The target is a nucleotide-diphospho-sugar transferase domain-containing protein from Rhizobium radiobacter.

Target sequence: MLWLDTDAVVHDLSVPVTRFFVGEEVFIYASDNPYWRSPFNAGVFICKGILALELMLEWAALYRPDQWEKHGEQWRCRDARWAGPAYEQGSFVINILPKYSQSVLFKQLPWQVLQSPFPLDNSFTLHFAERFKANIGVYCAAFPQTRLAREE

Starting minibinder: SLKEAKEELADLKESLKDTYDYEKYRDRKIKELDSGKSGLSKEEVEKIKKVYNNFQKDVLKFREAIFKRQKEVLKELGVDLSLDEVKELFEKLV

Folding the sequences together gives this model.
């Protein structure tokens, strides 16, 4: 399974997702780009099997509904820290990643592969997080169907 | 710790190089589009070129953020350089 946030896209359609599983890995992630400096970005990850499902359930169980308030049409976290403990990314970094980061079941890829806001030769996905979101509309309009056809 | 700072500086150096490698990537992709083998109209080619050139604006912001972080890490190690000195030091390494 490949997970993509709404501000992430597959850039290189020639790469099958299964290519990332070369050993016993069940959860494949990347560090954030150097602008954000996190060991994990929740915008893109790749996972498989029953152990990955159990991991996703453990992660979902960390959700704290009492930390979130609706303000108009938006949800706001009471803890305003960027990617803090109540956010899905912060909860993963604090509670899950330390248990498994040295495991053969987890594989950290370079940020350029999954989380880059601009394409590089090794980019599989692009992630237009936050201030880079302005590029997603222009990118998708310029590369609609031909991108899907060209990488074949 | 000293080990963590050295590891971060090594990672920042690689990321700095990536911001220059993007320019090579863009030039290669534009050359491929200009070859006429894409089957795209002239208008479609120009839209895609604009996307690649717009990325360069963000690449430059990314590079600046890397230099600022390099300055911060060096200061934590007792080396207090100006941003211009940091740029001069690390641009030679890419």
């Amino acid at each position: 399974m490949l997970w993509l946030d709404t501000d992430a896209v597959v850039h290189d359609l020639s790469v099958p997702v299964t290519r990332f599983f070369v050993g016993e890995e069940v959860f494949i992630y990347a560090s954030d780009n150097p602008y954000w400096r996190s060991p994990f970005n929740a915008g893109v990850f790749i996972c498989k099997g029953i152990l990955a499902l159990e991991l996703m359930l453990e992660w979902a169980a960390l959700y704290r509904p009492d930390q979130w308030e609706k303000h108009g049409e938006q949800w706001r976290c009471r803890d305003a820290r960027w990617a803090g403990p109540a956010y899905e990314q912060g909860s993963f970094v604090i509670n899950i990643l330390p248990k498994y980061s040295q495991s053969v079941l987890f594989k950290q890829l370079p940020w350029q592969v999954l989380q880059s806001p601009f394409p590089l030769d090794n980019s599989f996905t692009l992630h237009f997080a936050e201030r880079f979101k302005a590029n997603i509309g222009v990118y998708c309009a310029a590369f609609p169907q031909t991108r899907l056809a060209r990488e074949e | 710790s000293l080990k963590e700072a050295k590891e971060e500086l090594a990672d920042l150096k690689e990321s700095l190089k990536d911001t220059y490698d993007y320019e090579k990537y863009r030039d290669r992709k534009i050359k491929e589009l200009d070859s006429g083998k894409s089957g795209l109209s002239k208008e479609e080619v120009e839209k895609i070129k604009k996307v690649y050139n717009n990325f360069q604006k963000d690449v430059l912001k990314f590079r600046e953020a890397i230099f600022k972080r390099q300055k911060e890490v060096l200061k934590e190690l007792g080396v207090d350089l100006s941003l211009d000195e940091v740029k001069e030091l690390f641009e030679k390494l890419v």

However believable, the structures and binding effects below are computed, not measured.

What does E7→D/Y25→N/K47→A do to the starting binder? Its Y25 hydrogen-bonds to target H11 and rests against P119, L120 and D121. Its K47 grazes target A142, and its E7 has no steady partner.

Result: Predicted affinity rises, making this mutant the incumbent, the base for further replacements. N25 hydrogen-bonds to target D121, perhaps offsetting lost packing, though no single replacement can be credited.

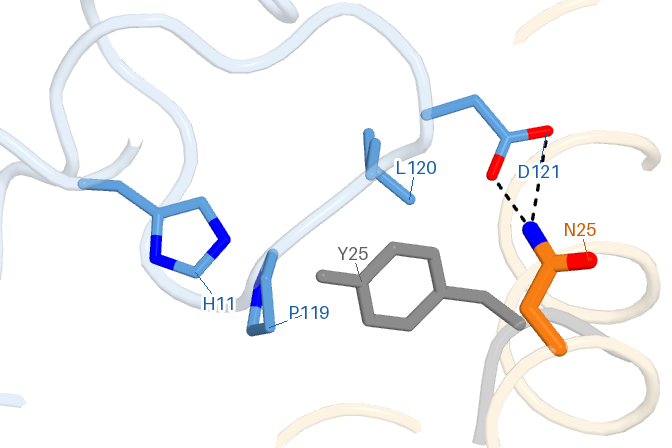
Y25→N near target H11, P119, L120 and D121, with the old side chain gray, the new orange and target residues blue. Throughout, dashed lines are the polar contacts of just the one model drawn; the text counts only contacts that most of the models share.

How does D18→T/R69→S fare? Binder D18 hydrogen-bonds to target Q112 and touches L120, while binder R69 lies against the target's similarly charged R37.

Result: Computed binding goes down, and no reliable pose emerges. Losing the aspartate's contacts may outweigh any relief of charge repulsion.

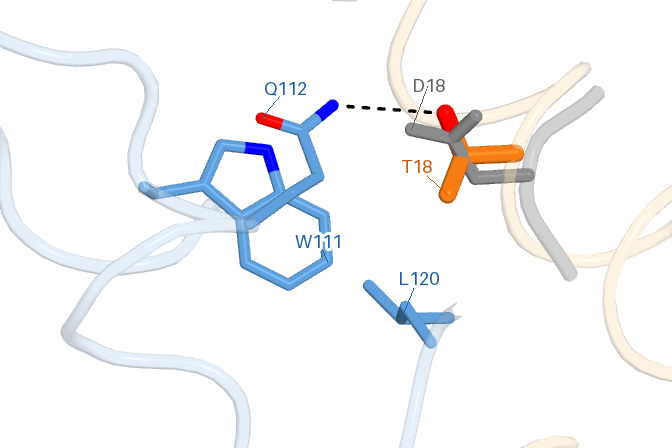
D18→T near target W111, Q112 and L120.

What about S15→A, where the serine touches and hydrogen-bonds to target W111?

Result: The predicted effect is negative, and the binder's placement becomes uncertain. Alanine lacks the hydroxyl, so the missing hydrogen bond is the likely cause.

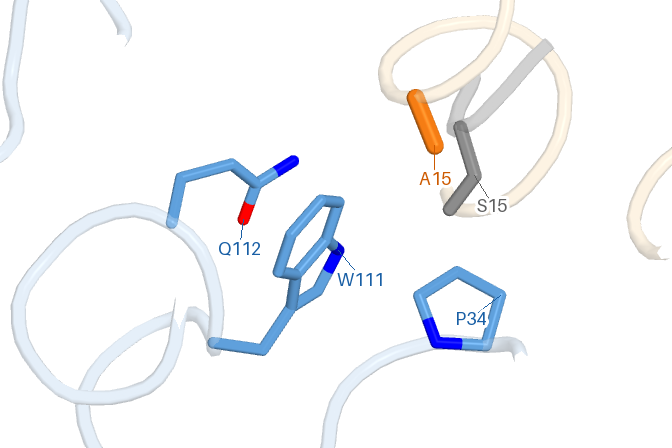
S15→A near target P34, W111 and Q112.

Binder V59 leans on target F118. What follows from V59→A?

Result: Predicted affinity increases, and the replacement is kept. Alanine still reaches F118, while binder E8 and D11 gain contacts with target R37, including a salt bridge from D11. The binder may settle differently, compensating for S15 losing its bond to target W111.

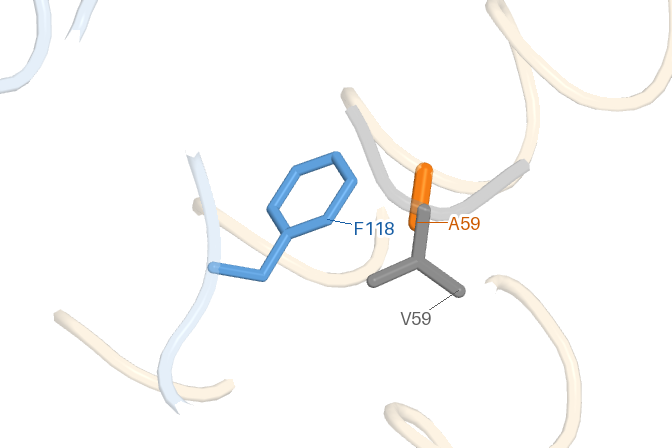
V59→A beside target F118.

What happens with D58→S, given that the aspartate touches target F132 and hydrogen-bonds to N135?

Result: Computed binding goes up, giving a new incumbent. Serine preserves both interactions, and binder K29 gains a salt bridge to target D121. A small neutral group probably costs less than a carboxylate to bury beside an aromatic ring.

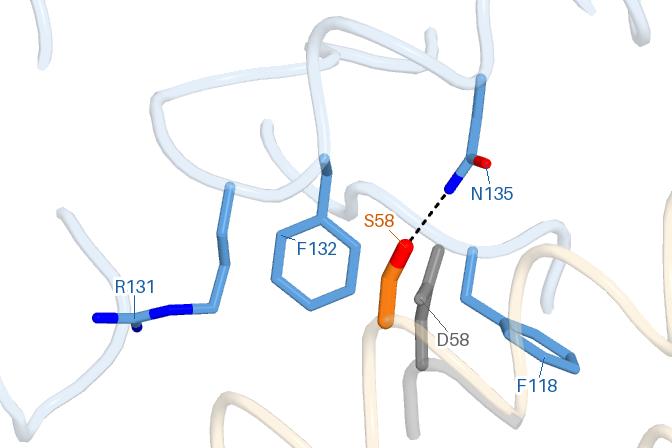
D58→S near target F132 and N135.

Binder F62 nestles among target N33, Y35, W36, R131 and F132, and binder A65 just brushes Y35 and R131. Where does F62→T/A65→Y lead?

Result: Predicted affinity falls sharply. T62 hydrogen-bonds to target R131 and Y65 lies against it, apparently poor compensation for vacating an aromatic pocket.

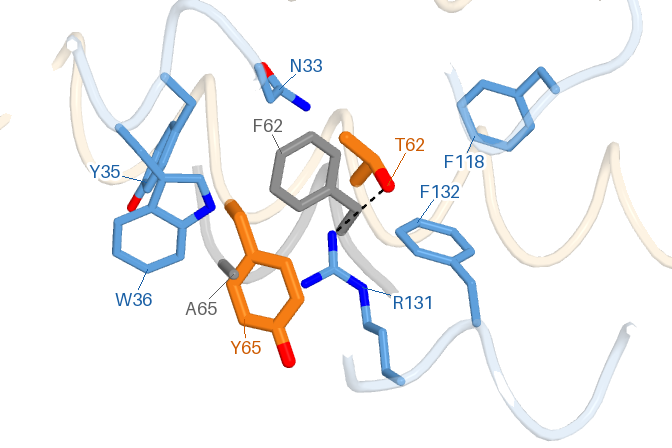
F62→T/A65→Y near target Y35, W36, R131 and F132.

And D18→V/F55→L/F62→V? Binder D18 now hydrogen-bonds to target N33 and touches W111. Binder F62 occupies its pocket, and F55 meets target F118, P119, F128, N135 and Y139.

Result: The predicted effect is strongly negative, with no dependable pose. Smaller aliphatic side chains probably underfill both phenylalanine sites, and valine cannot supply the aspartate's hydrogen bond.

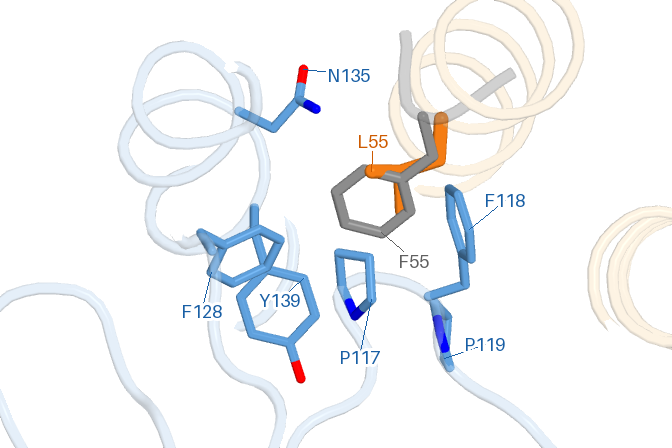
F55→L among target F118, P119, F128, N135 and Y139.

What would you expect from Y22→E/R26→A/A65→D? Binder Y22 contacts target W111, F118 and L120, binder R26 skims F118, and binder A65 remains at the edge of target Y35 and R131.

Result: Predicted affinity decreases. D65 forms a salt bridge with target R131, but binder E8 loses one with target R37. E22 still touches target W111 and F118, nonpolar surroundings that likely disfavor its charge.

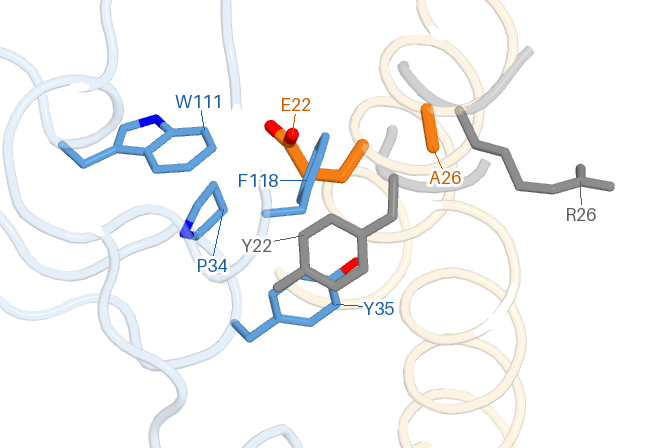
Y22→E/R26→A near target W111 and F118, with the old binder overlaid on the new pose.

How about A59→L/I66→R, where the alanine now only grazes target F132 and the isoleucine rests on target Y35?

Result: Computed binding goes down steeply, and the mutant cannot be placed reliably. Arginine may spoil the nonpolar contact with Y35, or leucine may fit badly.

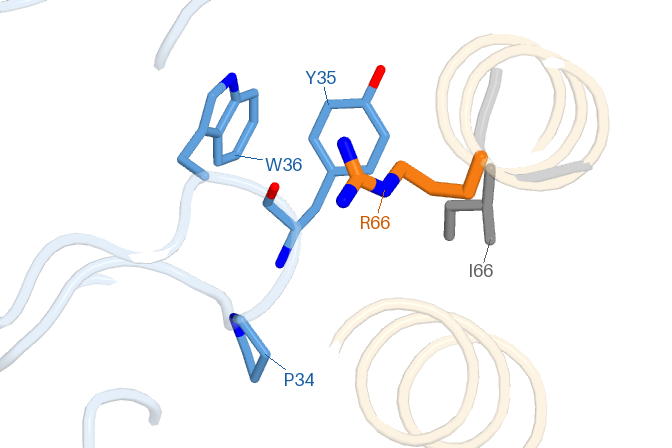
I66→R near target P34, Y35 and W36, overlaid on the earlier pose.

What does one hydroxyl do, added by F62→Y to the ring lying among target N33, Y35, W36, R131 and F132?

Result: Predicted affinity falls a long way, leaving no trustworthy pose. This lone replacement suggests that the pocket lacks either room or a hydrogen-bond partner for the hydroxyl.

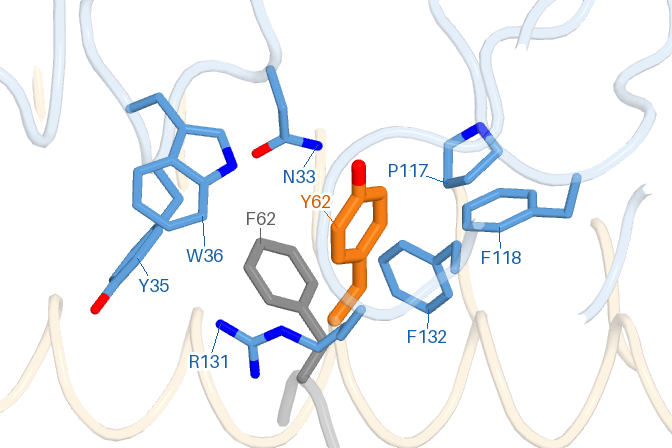
F62→Y among target N33, Y35, W36, R131 and F132.

Binder E4 hardly reaches target R37, while binder I48 sits against target A142 and F143. What comes of E4→D/I48→K?

Result: The predicted effect is positive, and both replacements carry forward. D4 stays peripheral. K48 keeps the F143 contact and hydrogen-bonds to the A142 backbone, plausibly because lysine offers both a nonpolar stem and a polar tip.

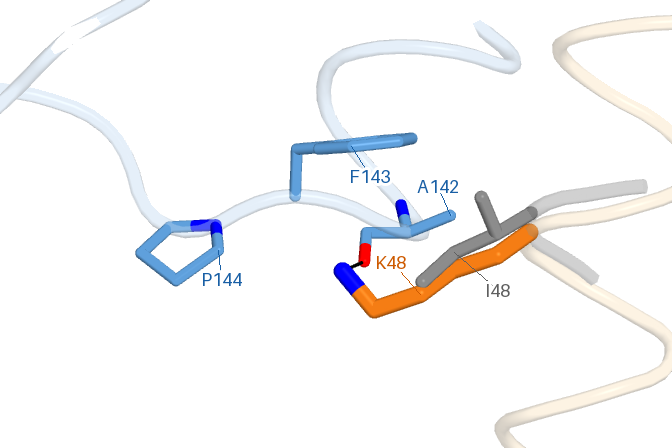
I48→K near target A142, F143 and P144.

What does A65→S change, given the alanine's faint contact with target Y35 and R131?

Result: Computed binding goes down. Serine touches Y35 and hydrogen-bonds to R131, while binder D18 loses its bond to target N33. These contacts do not clearly explain the decline.

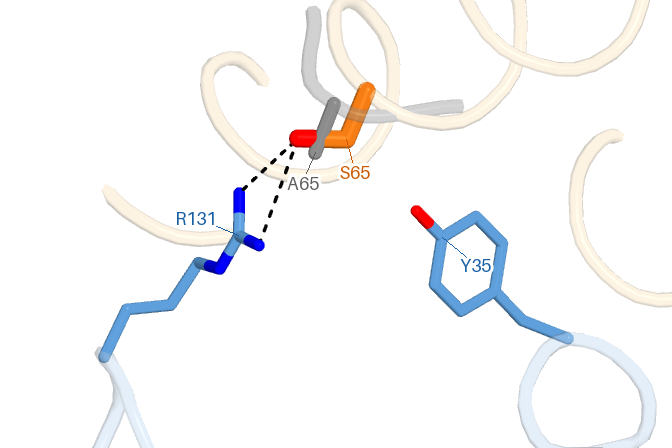
A65→S beside target Y35 and R131.

How does D7→Q/L12→F/S58→T turn out? Binder D7 skims target R37, and binder L12 contacts target Y35. Binder S58 touches target F132 and hydrogen-bonds to N135 and the R131 backbone.

Result: Predicted affinity decreases greatly, with no convincing pose. Extra bulk at position 12 or 58 may crowd the interface, but the effects cannot be separated.

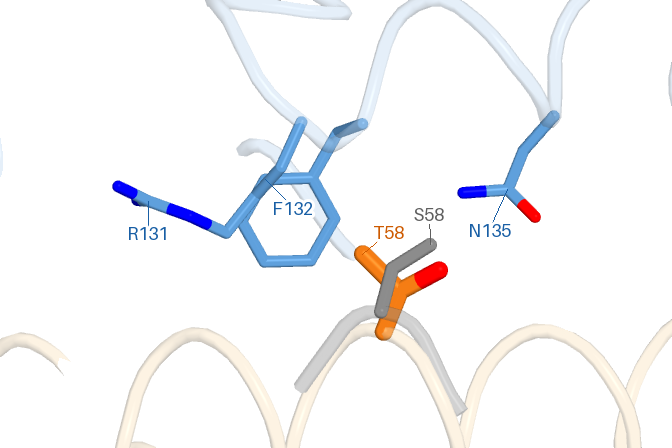
S58→T near target R131, F132 and N135, overlaid on the earlier pose.

Binder R69 makes only glancing contact with target Y35. What follows from R69→I?

Result: The predicted effect is large and negative, and the pose is unresolved. So faint a contact does not account for this.

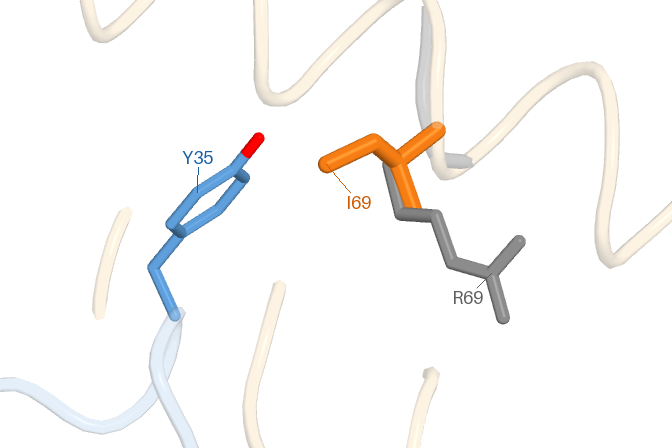
R69→I near target Y35, overlaid on the earlier pose.

What about A59→I/K61→E/A65→Q? The old residues lightly brush the target, the alanine at 59 near F132, the lysine near R131, and the alanine at 65 near Y35 and R131.

Result: Predicted affinity rises, and this mutant becomes the incumbent. I59 contacts target F118 and F132, binder E61 forms a salt bridge with target R131, and binder Q65 hydrogen-bonds to target Y35 and R131. Fuller packing, complementary charge and longer polar reach may all contribute.

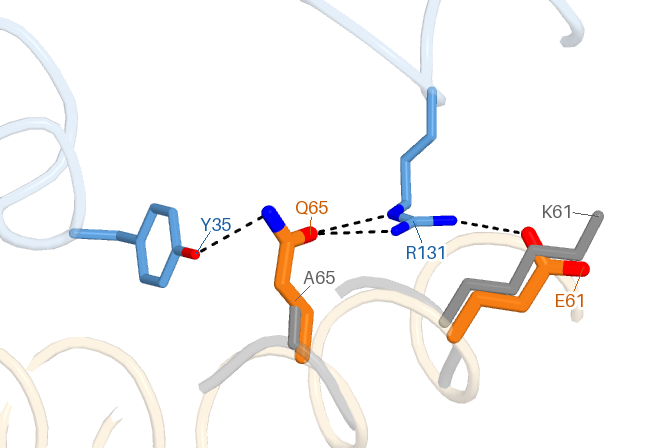
K61→E/A65→Q beside target Y35 and R131.

Where does A47→Y/I59→V/E61→R lead? Binder A47 grazes target A142, binder I59 spans target F118 and F132, and binder E61 pairs with target R131.

Result: Computed binding goes down markedly. Y47 gains packing against target A141 and A142, but V59 retains only the F118 contact. R61 puts a positive charge against target R131, probably turning attraction into repulsion.

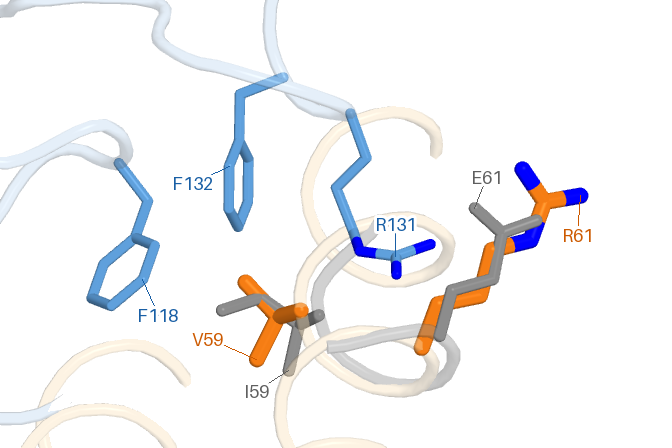
I59→V/E61→R near target F118, R131 and F132.

The best design overall carries E4→D/E7→D/Y25→N/K47→A/I48→K/D58→S/V59→I/K61→E/A65→Q, and its predicted affinity is far above that of the start.

Final sequence: SLKDAKDELADLKESLKDTYDYEKNRDRKIKELDSGKSGLSKEEVEAKKKVYNNFQKSILEFREQIFKRQKEVLKELGVDLSLDEVKELFEKLV

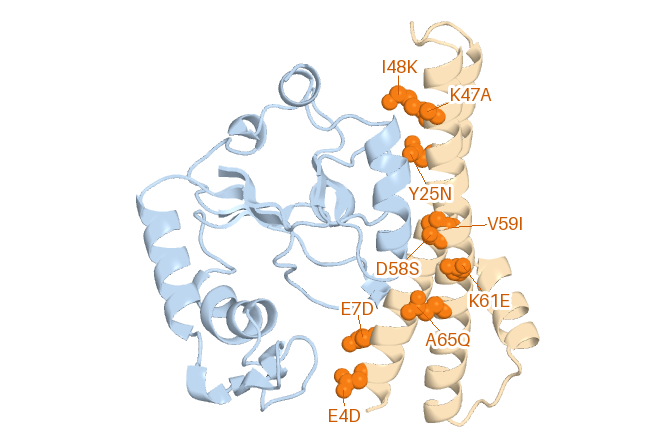
The final complex, with the target pale blue, the binder pale orange and side chains differing from the start as orange spheres.

What does this target want from a binder? The predictions favor a nonpolar core, with binder F55 against target F118, P119, F128 and Y139, and binder F62 among target Y35, W36, F118 and F132. Binder Y22, V51 and I66 extend that surface. Position 59 accepts alanine or, together with E61 and Q65, isoleucine.

Around the core, they favor polar side chains matched to their partners: serine at 15 and aspartate at 18 for target N33, serine at 58 for target N135, and lysine at 48 for the target's A142 backbone. Acids at 8 and 11 complement target R37, while glutamate at 61 and glutamine at 65 engage target R131.

The clearest things to avoid, each tested alone, are tyrosine at 62, isoleucine at 69, alanine at 15 and serine at 65. Less directly, the combined mutants argue against shrinking the core phenylalanines, putting charge at 22 or 66, or facing target R131 with another positive residue.